# Nanobody mutations against Spiroplasma UPF0122 protein HER12_01540

The target was the UPF0122 protein HER12_01540 from Spiroplasma.

Target sequence: MNSLHLEKVEHYYSLFALYHPLLTDKQQKYFREYFLNNLSLQEIAKSLKVSRNAVSDSLQKTMKLLDEYEKKLHLYKKYQARKKIYDKHLDSQFVLKLQEIDKI

Starting nanobody, numbered sequentially along the chain: QVQLVETGGGLVQPGGSLRLSCTASGYISSTLSSNWVRQAPGKGLEWLSGILDYPGTTYYVDSVKGRFTISRDNAKNTLYLQMNSLQPDDTAVYFCARRAEDDDGSSTYYWGQGTQVTVSS

The predicted pose of the binder on its target:
């Protein structure tokens, strides 16, 4: 695993954690098999009885959608901004309540 | 200005355990991930494990899965690597690396100076 691949995995997994409800079940499954379970395109294709190109095309579309969602909705950027504030007040019950809300 | 300092390395017999720590001095805004990387003698860098800042997911390279556990304590600004069932092949300098996003959207790695782990009879 090299650093460029790892940065891509980290980026899209963070966005996936926020936006996966907006993806189809198939998009979510291919994403999880590839990025979370570290399966190759060929392994996923064989397991799910689809072509390697179908898996590749689905992953590329999913990554593009995740980038578009973040570009429009900014949920990850907003999370980072809130975290900066929370980190200054870690013992606050008010912050703990806000963090619970963020998990909904 | 930000410094990462690794501790916990040393000499251990095969099958032994060590716990590495990495403490950050100073605040790193916009952390994206925190990682452990090692370099064995005469070899390149090997990325072992990391924690995504969001959503906190951990990942491991296959060679250390089940033996190494990454964790963090955000209140102490400290990253940990619990290493069990150590073998001579685990001998290396171990670095922590924190990937952070700069104001212009690019990312930067902050590196510690490393701690030596030697697994030998």
């Amino acid at each position: 695993m090299n650093s460029l691949h790892l940065e891509k995995v980290e980026h899209y997994y963070s966005l996936f954690a926020l936006y996966h409800p907006l993806l189809t079940d198939k998009q979510q499954k291919y994403f999880r098999e590839y990025f979370l379970n570290n399966l190759s395109l060929q392994e996923i294709a064989k397991s799910l009885k689809v072509s390697r190109n179908a898996v590749s095309d689905s992953l590329q579309k999913t990554m593009k959608l995740l980038d578009e969602y973040e570009k429009k909705l900014h949920l990850y950027k907003k999370y980072q901004a809130r975290k900066k504030i929370y980190d200054k007040h870690l013992d606050s019950q008010f912050v703990l309540k806000l963090q619970e809300i963020d998990k909904i | 200005q930000v410094q990462l300092v690794e501790t916990g390395g040393g000499l251990v017999q095969p099958g032994g355990s060590l716990r590495l720590s990495c403490t950050a001095s100073g605040y790193i805004s916009s952390t994206l991930s925190s990682n452990w990387v090692r370099q064995a003698p005469g070899k390149g860098l090997e990325w072992l494990s990391g924690i995504l800042d969001y959503p906190g997911t951990t990942y491991y390279v296959d060679s250390v899965k089940g033996r190494f556990t990454i964790s963090r304590d955000n209140a102490k600004n400290t990253l940990y690597l619990q290493m069990n069932s150590l073998q001579p092949d685990d001998t290396a300098v171990y670095f922590c690396a924190r990937r952070a996003e700069d104001d212009d959207g690019s990312s930067t790695y902050y590196w510690g100076q490393g701690t030596q782990v030697t697994v030998s009879s």

Binding was never measured, and all structures and outcomes here are computed predictions.

## T57I/Y59R/G105D

In the binder's CDR2, Thr57 lay against target Tyr13, while Tyr59 touched target Leu6 and hydrogen-bonded to Glu10. CDR3 Gly105 had no stable contact. With T57I/Y59R/G105D, predicted binding improved, and this mutant became the working design.

Ile57 stayed on target Tyr13, Arg59 touched target Val9 and hydrogen-bonded to Asn38, and Asp105 found no lasting partner. The more hydrophobic isoleucine may suit the aromatic ring, but no mutation was tested alone.

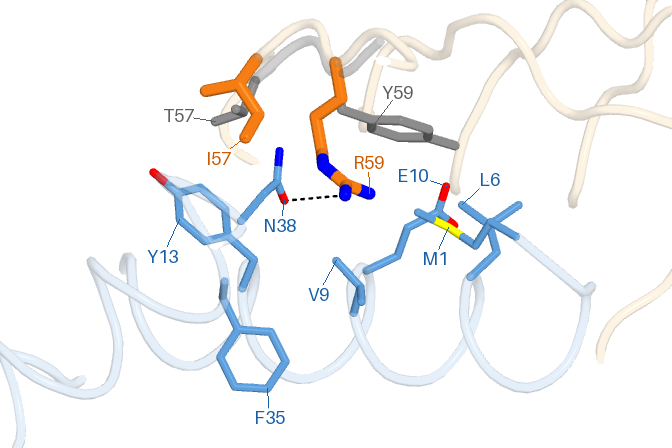
Y59R and T57I near target Leu6, Val9, Glu10, Tyr13 and Asn38, with old side chains gray, new ones orange and target residues blue. Only one of the repeated predictions is pictured each time, with dashes for its possible hydrogen bonds; only those that persist from model to model count as bonds in the text.

## Y54G

CDR2 Tyr54 sat among target Ser14, Ala17, Leu18, Tyr76 and Tyr79, with a backbone hydrogen bond to Ser14. In the modelled complex, Y54G was a strongly affinity-reducing change.

The binder could no longer be placed reliably. The ring probably anchored it between target helices, which glycine cannot bridge.

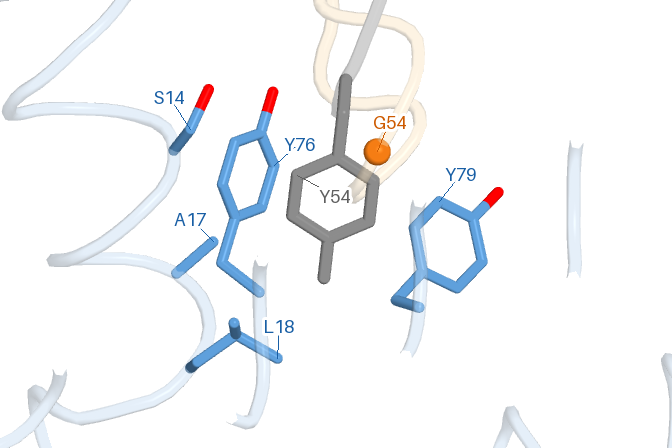
Y54G with target Ser14, Ala17, Leu18, Tyr76 and Tyr79.

## E101L

CDR3 Glu101 had no persistent contact with the target. E101L was predicted to be affinity-enhancing and was carried forward.

Leu101 rested against target Gln80 and Lys84. In CDR1, Ser30 and Thr31 engaged target Lys83, and Ser30 replaced binder Tyr27 at target Asp87. Either the new packing or the removal of the acid could have helped.

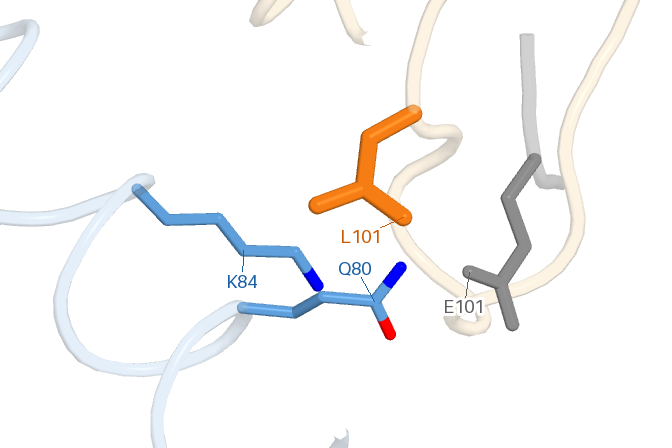
E101L beside target Gln80 and Lys84.

## T31V/D53L/D105G

Binder Thr31 made a backbone hydrogen bond to target Lys83. CDR2 Asp53 formed a salt bridge with that lysine and hydrogen-bonded to target Tyr79, while binder Asp105 now paired with target Lys84. Compared with the working design, this mutant showed a loss of predicted affinity.

Val31 kept the backbone bond, but Leu53 only grazed its neighbours and Gly105 lost contact. Framework contacts with target Met1 also disappeared. Losing the salt bridges together may have mattered, though the cause was not isolated.

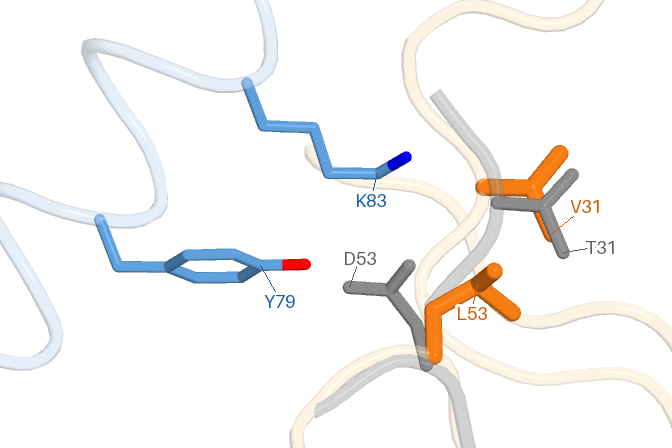
D53L and T31V near target Tyr79 and Lys83.

## R59Y/L101E/D102G

Binder Arg59 lay loosely near target Val9 and Asn38, Leu101 contacted target Gln80 and Lys84, and Asp102 brushed that lysine. With these mutations, predicted binding suffered badly.

Tyr59 met target Leu6, Glu101 hardly reached Gln80, and Gly102 made no stable contact. Binder Ser30 and Thr31 lost their hold on the target. Reversing parts of both earlier gains was the likely cause.

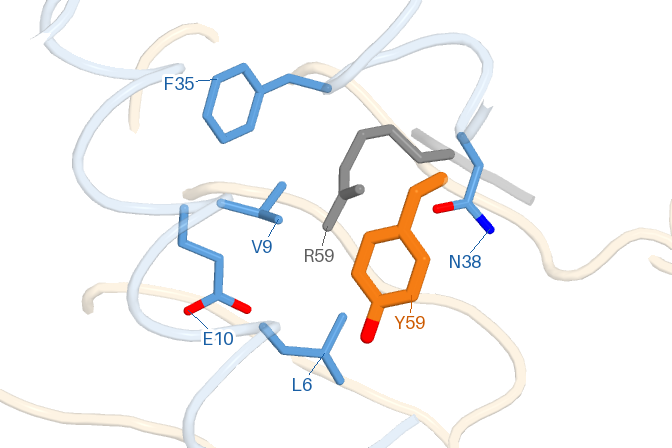
R59Y among target Leu6, Val9, Glu10, Phe35 and Asn38.

## L101S/D102G/D105G

Binder Leu101, Asp102 and Asp105 met target Lys84 through packing, a light touch and a salt bridge, respectively, with Leu101 also on target Gln80. In the modelled complex, L101S/D102G/D105G was roughly affinity-neutral, and it was not kept.

Ser101 just reached Gln80, and neither glycine held a contact. The leucine packing and salt bridge thus seemed dispensable here, suggesting that E101L had helped mainly by removing glutamate.

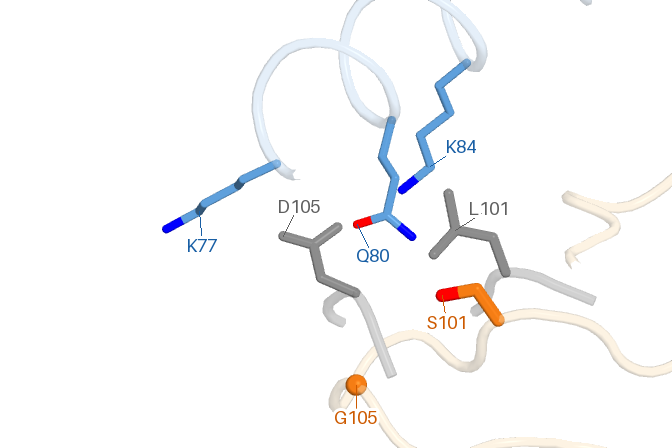
L101S and D105G with target Lys77, Gln80 and Lys84.

## S30Y/D53F/R99L

Binder Ser30 contacted target Lys83 and Asp87, and Asp53 bonded to target Tyr79 and Lys83. CDR3 Arg99 lay along target Glu7 and paired with Glu10. The mutant was predicted to be strongly affinity-lowering.

Tyr30 shifted to target Lys84, Phe53 lost contact, and Leu99 scarcely met Glu10. Removing a positive charge from this acidic patch plausibly contributed.

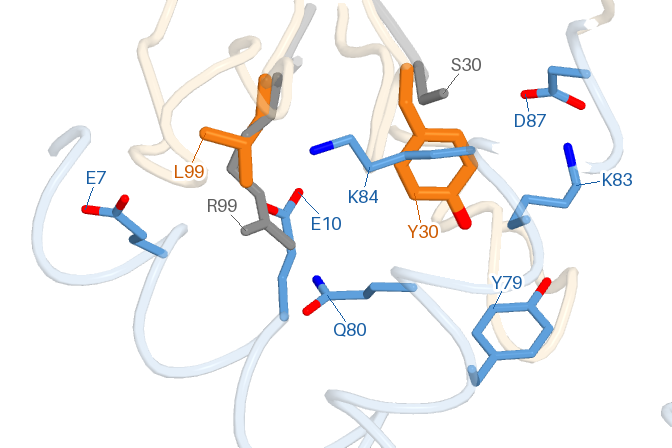
S30Y and R99L near target Glu7, Glu10, Lys83, Lys84 and Asp87.

## D53I

This mutation changed only binder Asp53, the partner of target Tyr79 and Lys83. Relative to the working design, D53I showed essentially no change in predicted affinity, and aspartate was retained.

Ile53 only skimmed both residues, while binder Arg99 gained a salt bridge to target Glu7. The aspartate's polar bonds apparently added little, or their loss was offset.

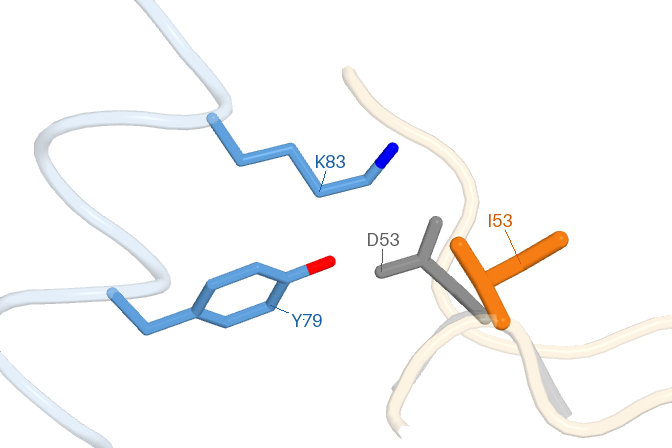
D53I beside target Tyr79 and Lys83.

## N35R

CDR1 Asn35 touched target Leu6 and hydrogen-bonded to Glu10. With N35R, predicted binding was largely unaffected, so the working design stood.

Arg35 formed a salt bridge with Glu10, but binder Ser30 and Leu32 came away from target Lys83. Gains and losses may have cancelled.

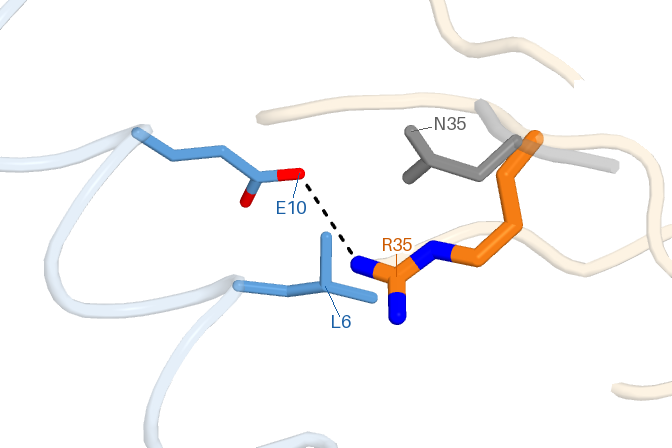
N35R beside target Leu6 and Glu10.

## S29P/T31I/D102L/D103E

In CDR1, Ser29 had no stable partner and Thr31 made a backbone bond to target Lys83. In CDR3, Asp102 brushed target Lys84 and Asp103 made a backbone bond to it. In the modelled complex, the combination was affinity-enhancing, and it became the working design.

Those contacts persisted, Pro29 stayed off the target, and Glu103 added a salt bridge to target Lys88. Glutamate's longer reach may have helped, as may loop stiffening by proline, but their effects were not separated.

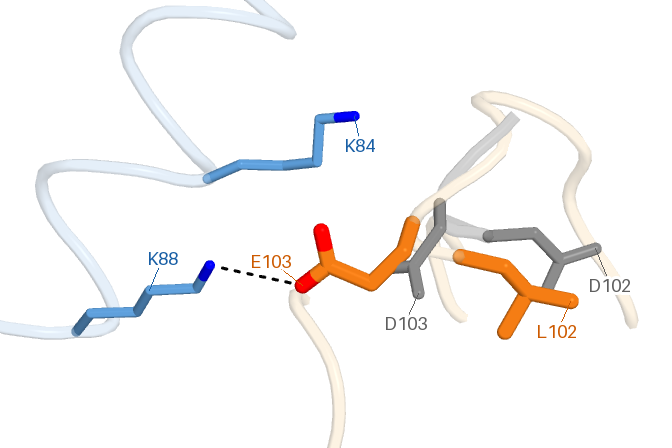
D103E and D102L near target Lys84 and Lys88.

## S33D/L52F/R99Y

CDR1 Ser33 hydrogen-bonded to target Glu10, CDR2 Leu52 lay against target Glu10 and Tyr13, and binder Arg99 paired with target Glu7 and Glu10. This mutant was predicted to be affinity-lowering.

Asp33 lost the hydrogen bond, Phe52 additionally reached target Val9, and Tyr99 traded the salt bridges for packing and a hydrogen bond to Glu7. Adding an acid while removing a base probably suited these glutamates poorly.

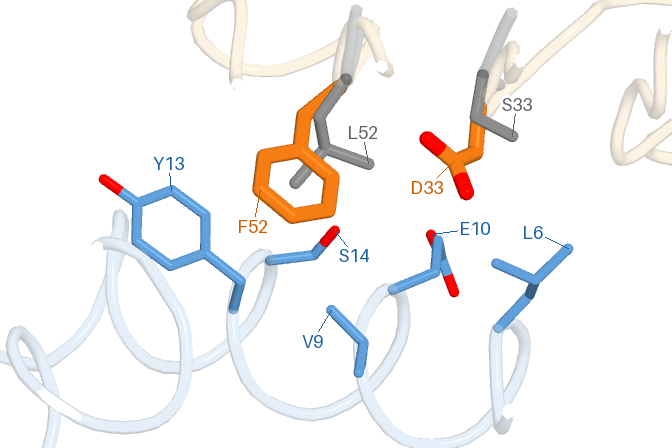
L52F and S33D with target Val9, Glu10 and Tyr13.

## L52G

Binder Leu52 occupied the space beside target Glu10 and Tyr13. Compared with the working design, L52G showed a large loss of predicted affinity.

Gly52 made only a faint contact with Tyr13, and binder Tyr54 left target Ser14 and Ala17. Leucine likely helped seat the neighbouring ring as well as covering the helix itself.

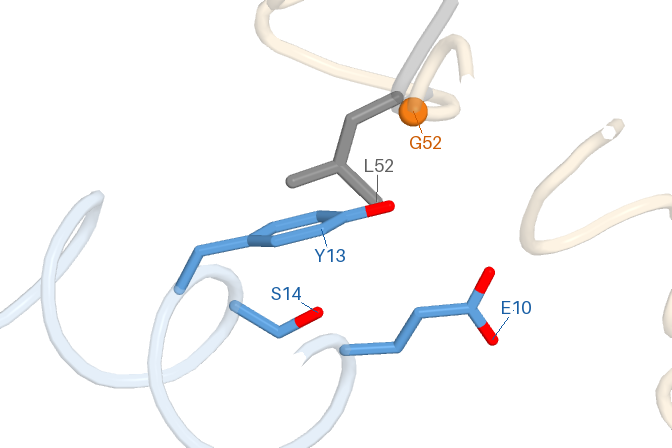
L52G near target Glu10, Tyr13 and Ser14.

## L52V/Y54H/I57L/L102Y

Binder Leu52 and Ile57 shared target Tyr13, Tyr54 spanned target Ser14, Ala17, Leu18 and Tyr79, and Leu102 grazed target Lys84. With these mutations, predicted binding suffered.

Val52 and Tyr102 kept similar contacts, and Leu57 added target Leu36. His54 retained only Leu18 and Tyr79, so its smaller, more polar ring may have filled the site less well, although the other mutations could share responsibility.

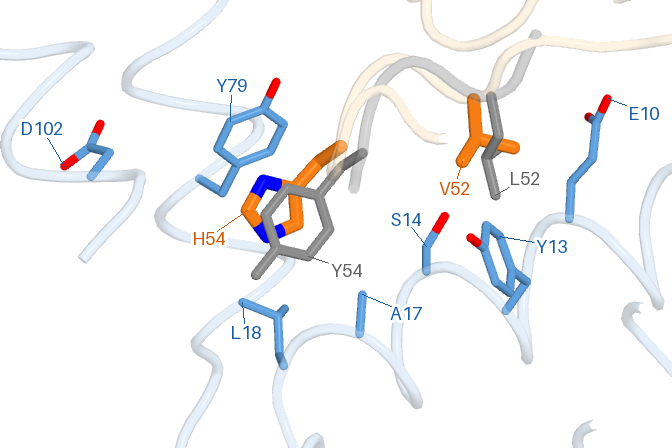
Y54H and L52V among target Glu10, Tyr13, Ser14, Ala17, Leu18 and Tyr79.

## I31V/P55G/R59Y/D105G

Binder Ile31 made a backbone bond to target Lys83, and Pro55 rested on target Tyr13 and Ala17. Binder Arg59 now touched target Leu36, and Asp105 paired with target Lys84. In the modelled complex, this set was strongly affinity-reducing.

Val31 and Gly105 kept only faint contacts, Gly55 disengaged, and binder Tyr54 lost its bond to target Ser14. Tyr59 spread across target Leu6, Val9, Glu10 and Tyr13 without rescuing the mutant. Exchanging rigid proline for glycine may have loosened CDR2.

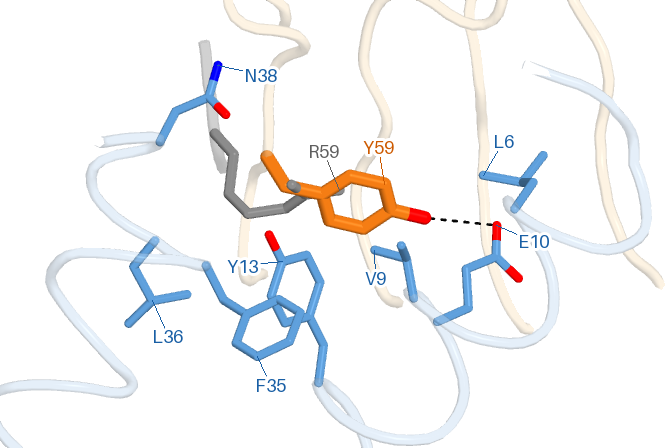
R59Y with target Leu6, Val9, Glu10, Tyr13 and Leu36.

## S33G/Y54G/L102F/S107Y

Binder Ser33 and Ser107 hydrogen-bonded to target Glu10 and Glu7, respectively. Binder Tyr54 filled its site between the helices, and Leu102 skimmed target Lys84. The mutant was predicted to be sharply affinity-lowering.

Gly33 hardly met Glu10, and Gly54 made only a backbone bond to target Tyr79. Phe102 and Tyr107 kept their predecessors' contacts, leaving the glycines as the likelier cause, consistent with Y54G alone.

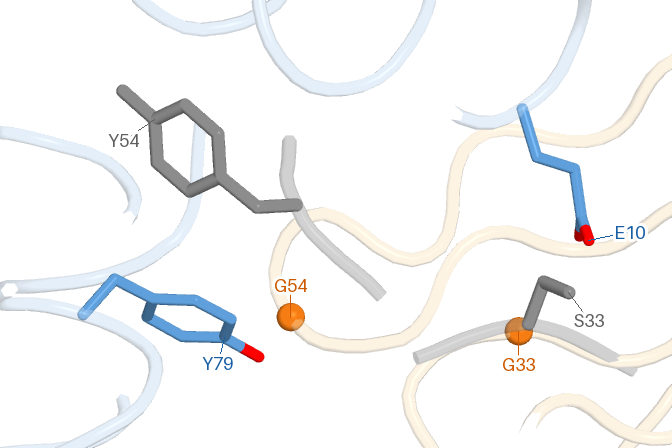
Y54G and S33G near target Glu10 and Tyr79, with the old binder overlaid on the new pose.

## I31D/Y54Q/P55Y/L101D

Binder Ile31 bonded to target Lys83, Tyr54 and Pro55 covered the surface around target Ala17, and Leu101 touched target Gln80 and Lys84. Against the working design, this mutant showed a large drop in predicted affinity.

No reliable arrangement of the complex emerged, so new contacts could not be read. Losing the ring at binder position 54 and restoring an acid at 101 were both plausible causes.

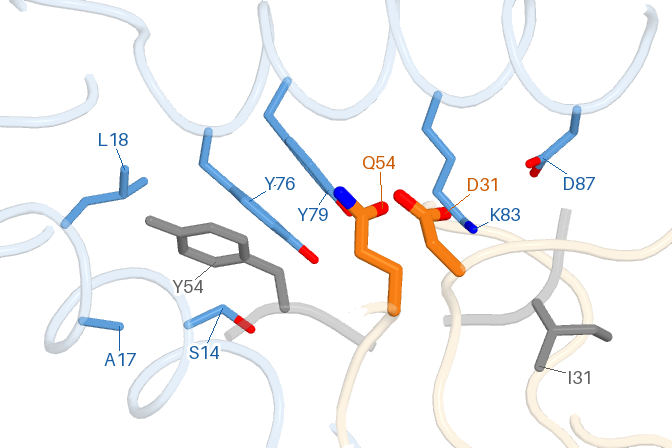
Y54Q and I31D overlaid on the earlier design's pose, near target Ser14, Ala17, Leu18, Tyr79, Lys83 and Asp87.

## L52Y

Binder Leu52, lying against target Glu10 and Tyr13, was changed to an aromatic residue. With L52Y, predicted binding suffered.

Tyr52 touched the same residues, so the contacts did not explain the loss. The larger ring may simply have fitted less well.

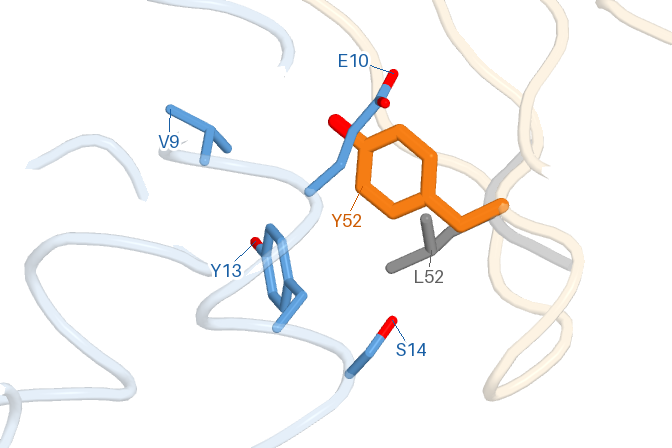
L52Y with target Val9, Glu10, Tyr13 and Ser14.

## S33Q

Binder Ser33 sat against target Glu10 and hydrogen-bonded to it. In the modelled complex, S33Q was a strongly affinity-reducing change.

Gln33 still touched Glu10 but lacked the bond, and binder Ser107 and Tyr109 lost hydrogen bonds to target Glu7. The longer side chain probably crowded a spot suited to a short hydroxyl.

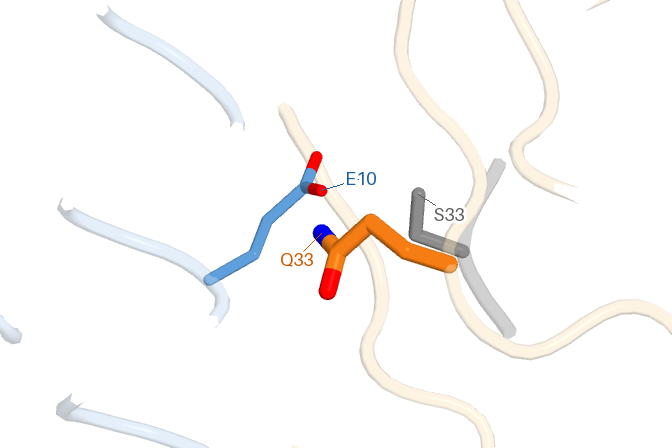
S33Q beside target Glu10.

## S30F/S33N/R59Y/D105E

Binder Ser30 and Ser33 hydrogen-bonded to target Asp87 and Glu10, respectively, Arg59 touched target Leu36, and Asp105 paired with target Lys84. The mutant was predicted to be strongly affinity-lowering.

Phe30 lay on target Lys83 and Lys84 without the Asp87 bond, Tyr59 moved to target Leu6, and Glu105 switched to target Lys77. Asn33 bonded to Glu10, but binder Asn35 no longer did. Several disturbed polar contacts may have added up.

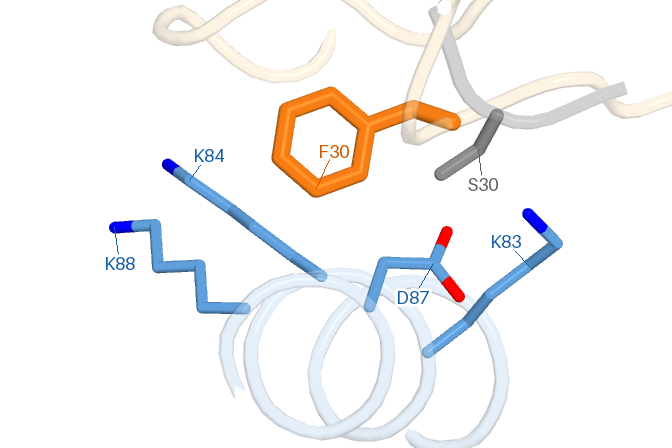
S30F near target Lys83, Lys84, Asp87 and Lys88.

## The final design and what the target wanted

The best design carried S29P/T31I/T57I/Y59R/E101L/D102L/D103E/G105D. It was predicted to bind far better than the starting nanobody, with a confidently modelled interface.

Final sequence: QVQLVETGGGLVQPGGSLRLSCTASGYIPSILSSNWVRQAPGKGLEWLSGILDYPGITRYVDSVKGRFTISRDNAKNTLYLQMNSLQPDDTAVYFCARRALLEDDSSTYYWGQGTQVTVSS

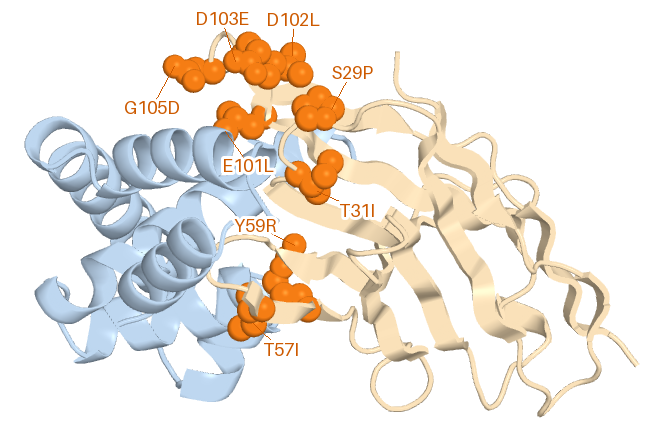
The whole final complex, with the target pale blue, the binder pale orange and side chains that differ from the start as orange spheres.

The predictions favored a closely fitted CDR2 over target Tyr13, Ser14, Ala17, Leu18 and Tyr79. Single mutations supported an aromatic ring at binder position 54 and a medium aliphatic side chain at 52, where leucine outperformed both glycine and tyrosine. Rigid Pro55, hydrophobic Ile57 and Arg59 in place of tyrosine were supported only by combined mutations.

At target Glu7 and Glu10, the predictions favored a small hydrogen-bond donor, binder Ser33, and probably the positive charge of Arg99. Along target Lys83, Lys84 and Lys88, the best design used CDR1 contacts and the acids Asp53, Glu103 and Asp105. Salt bridges alone were an unreliable guide, since Asp53 and Asp105 were each lost in a neutral mutant, and binder position 101 appeared to prefer an uncharged residue.

The predictions argued against glycine at binder positions 52 or 54, tyrosine at 52 and glutamine at 33. With less certainty, they also disfavored an acid at 33 or 101 and the loss of Pro55 or Arg99.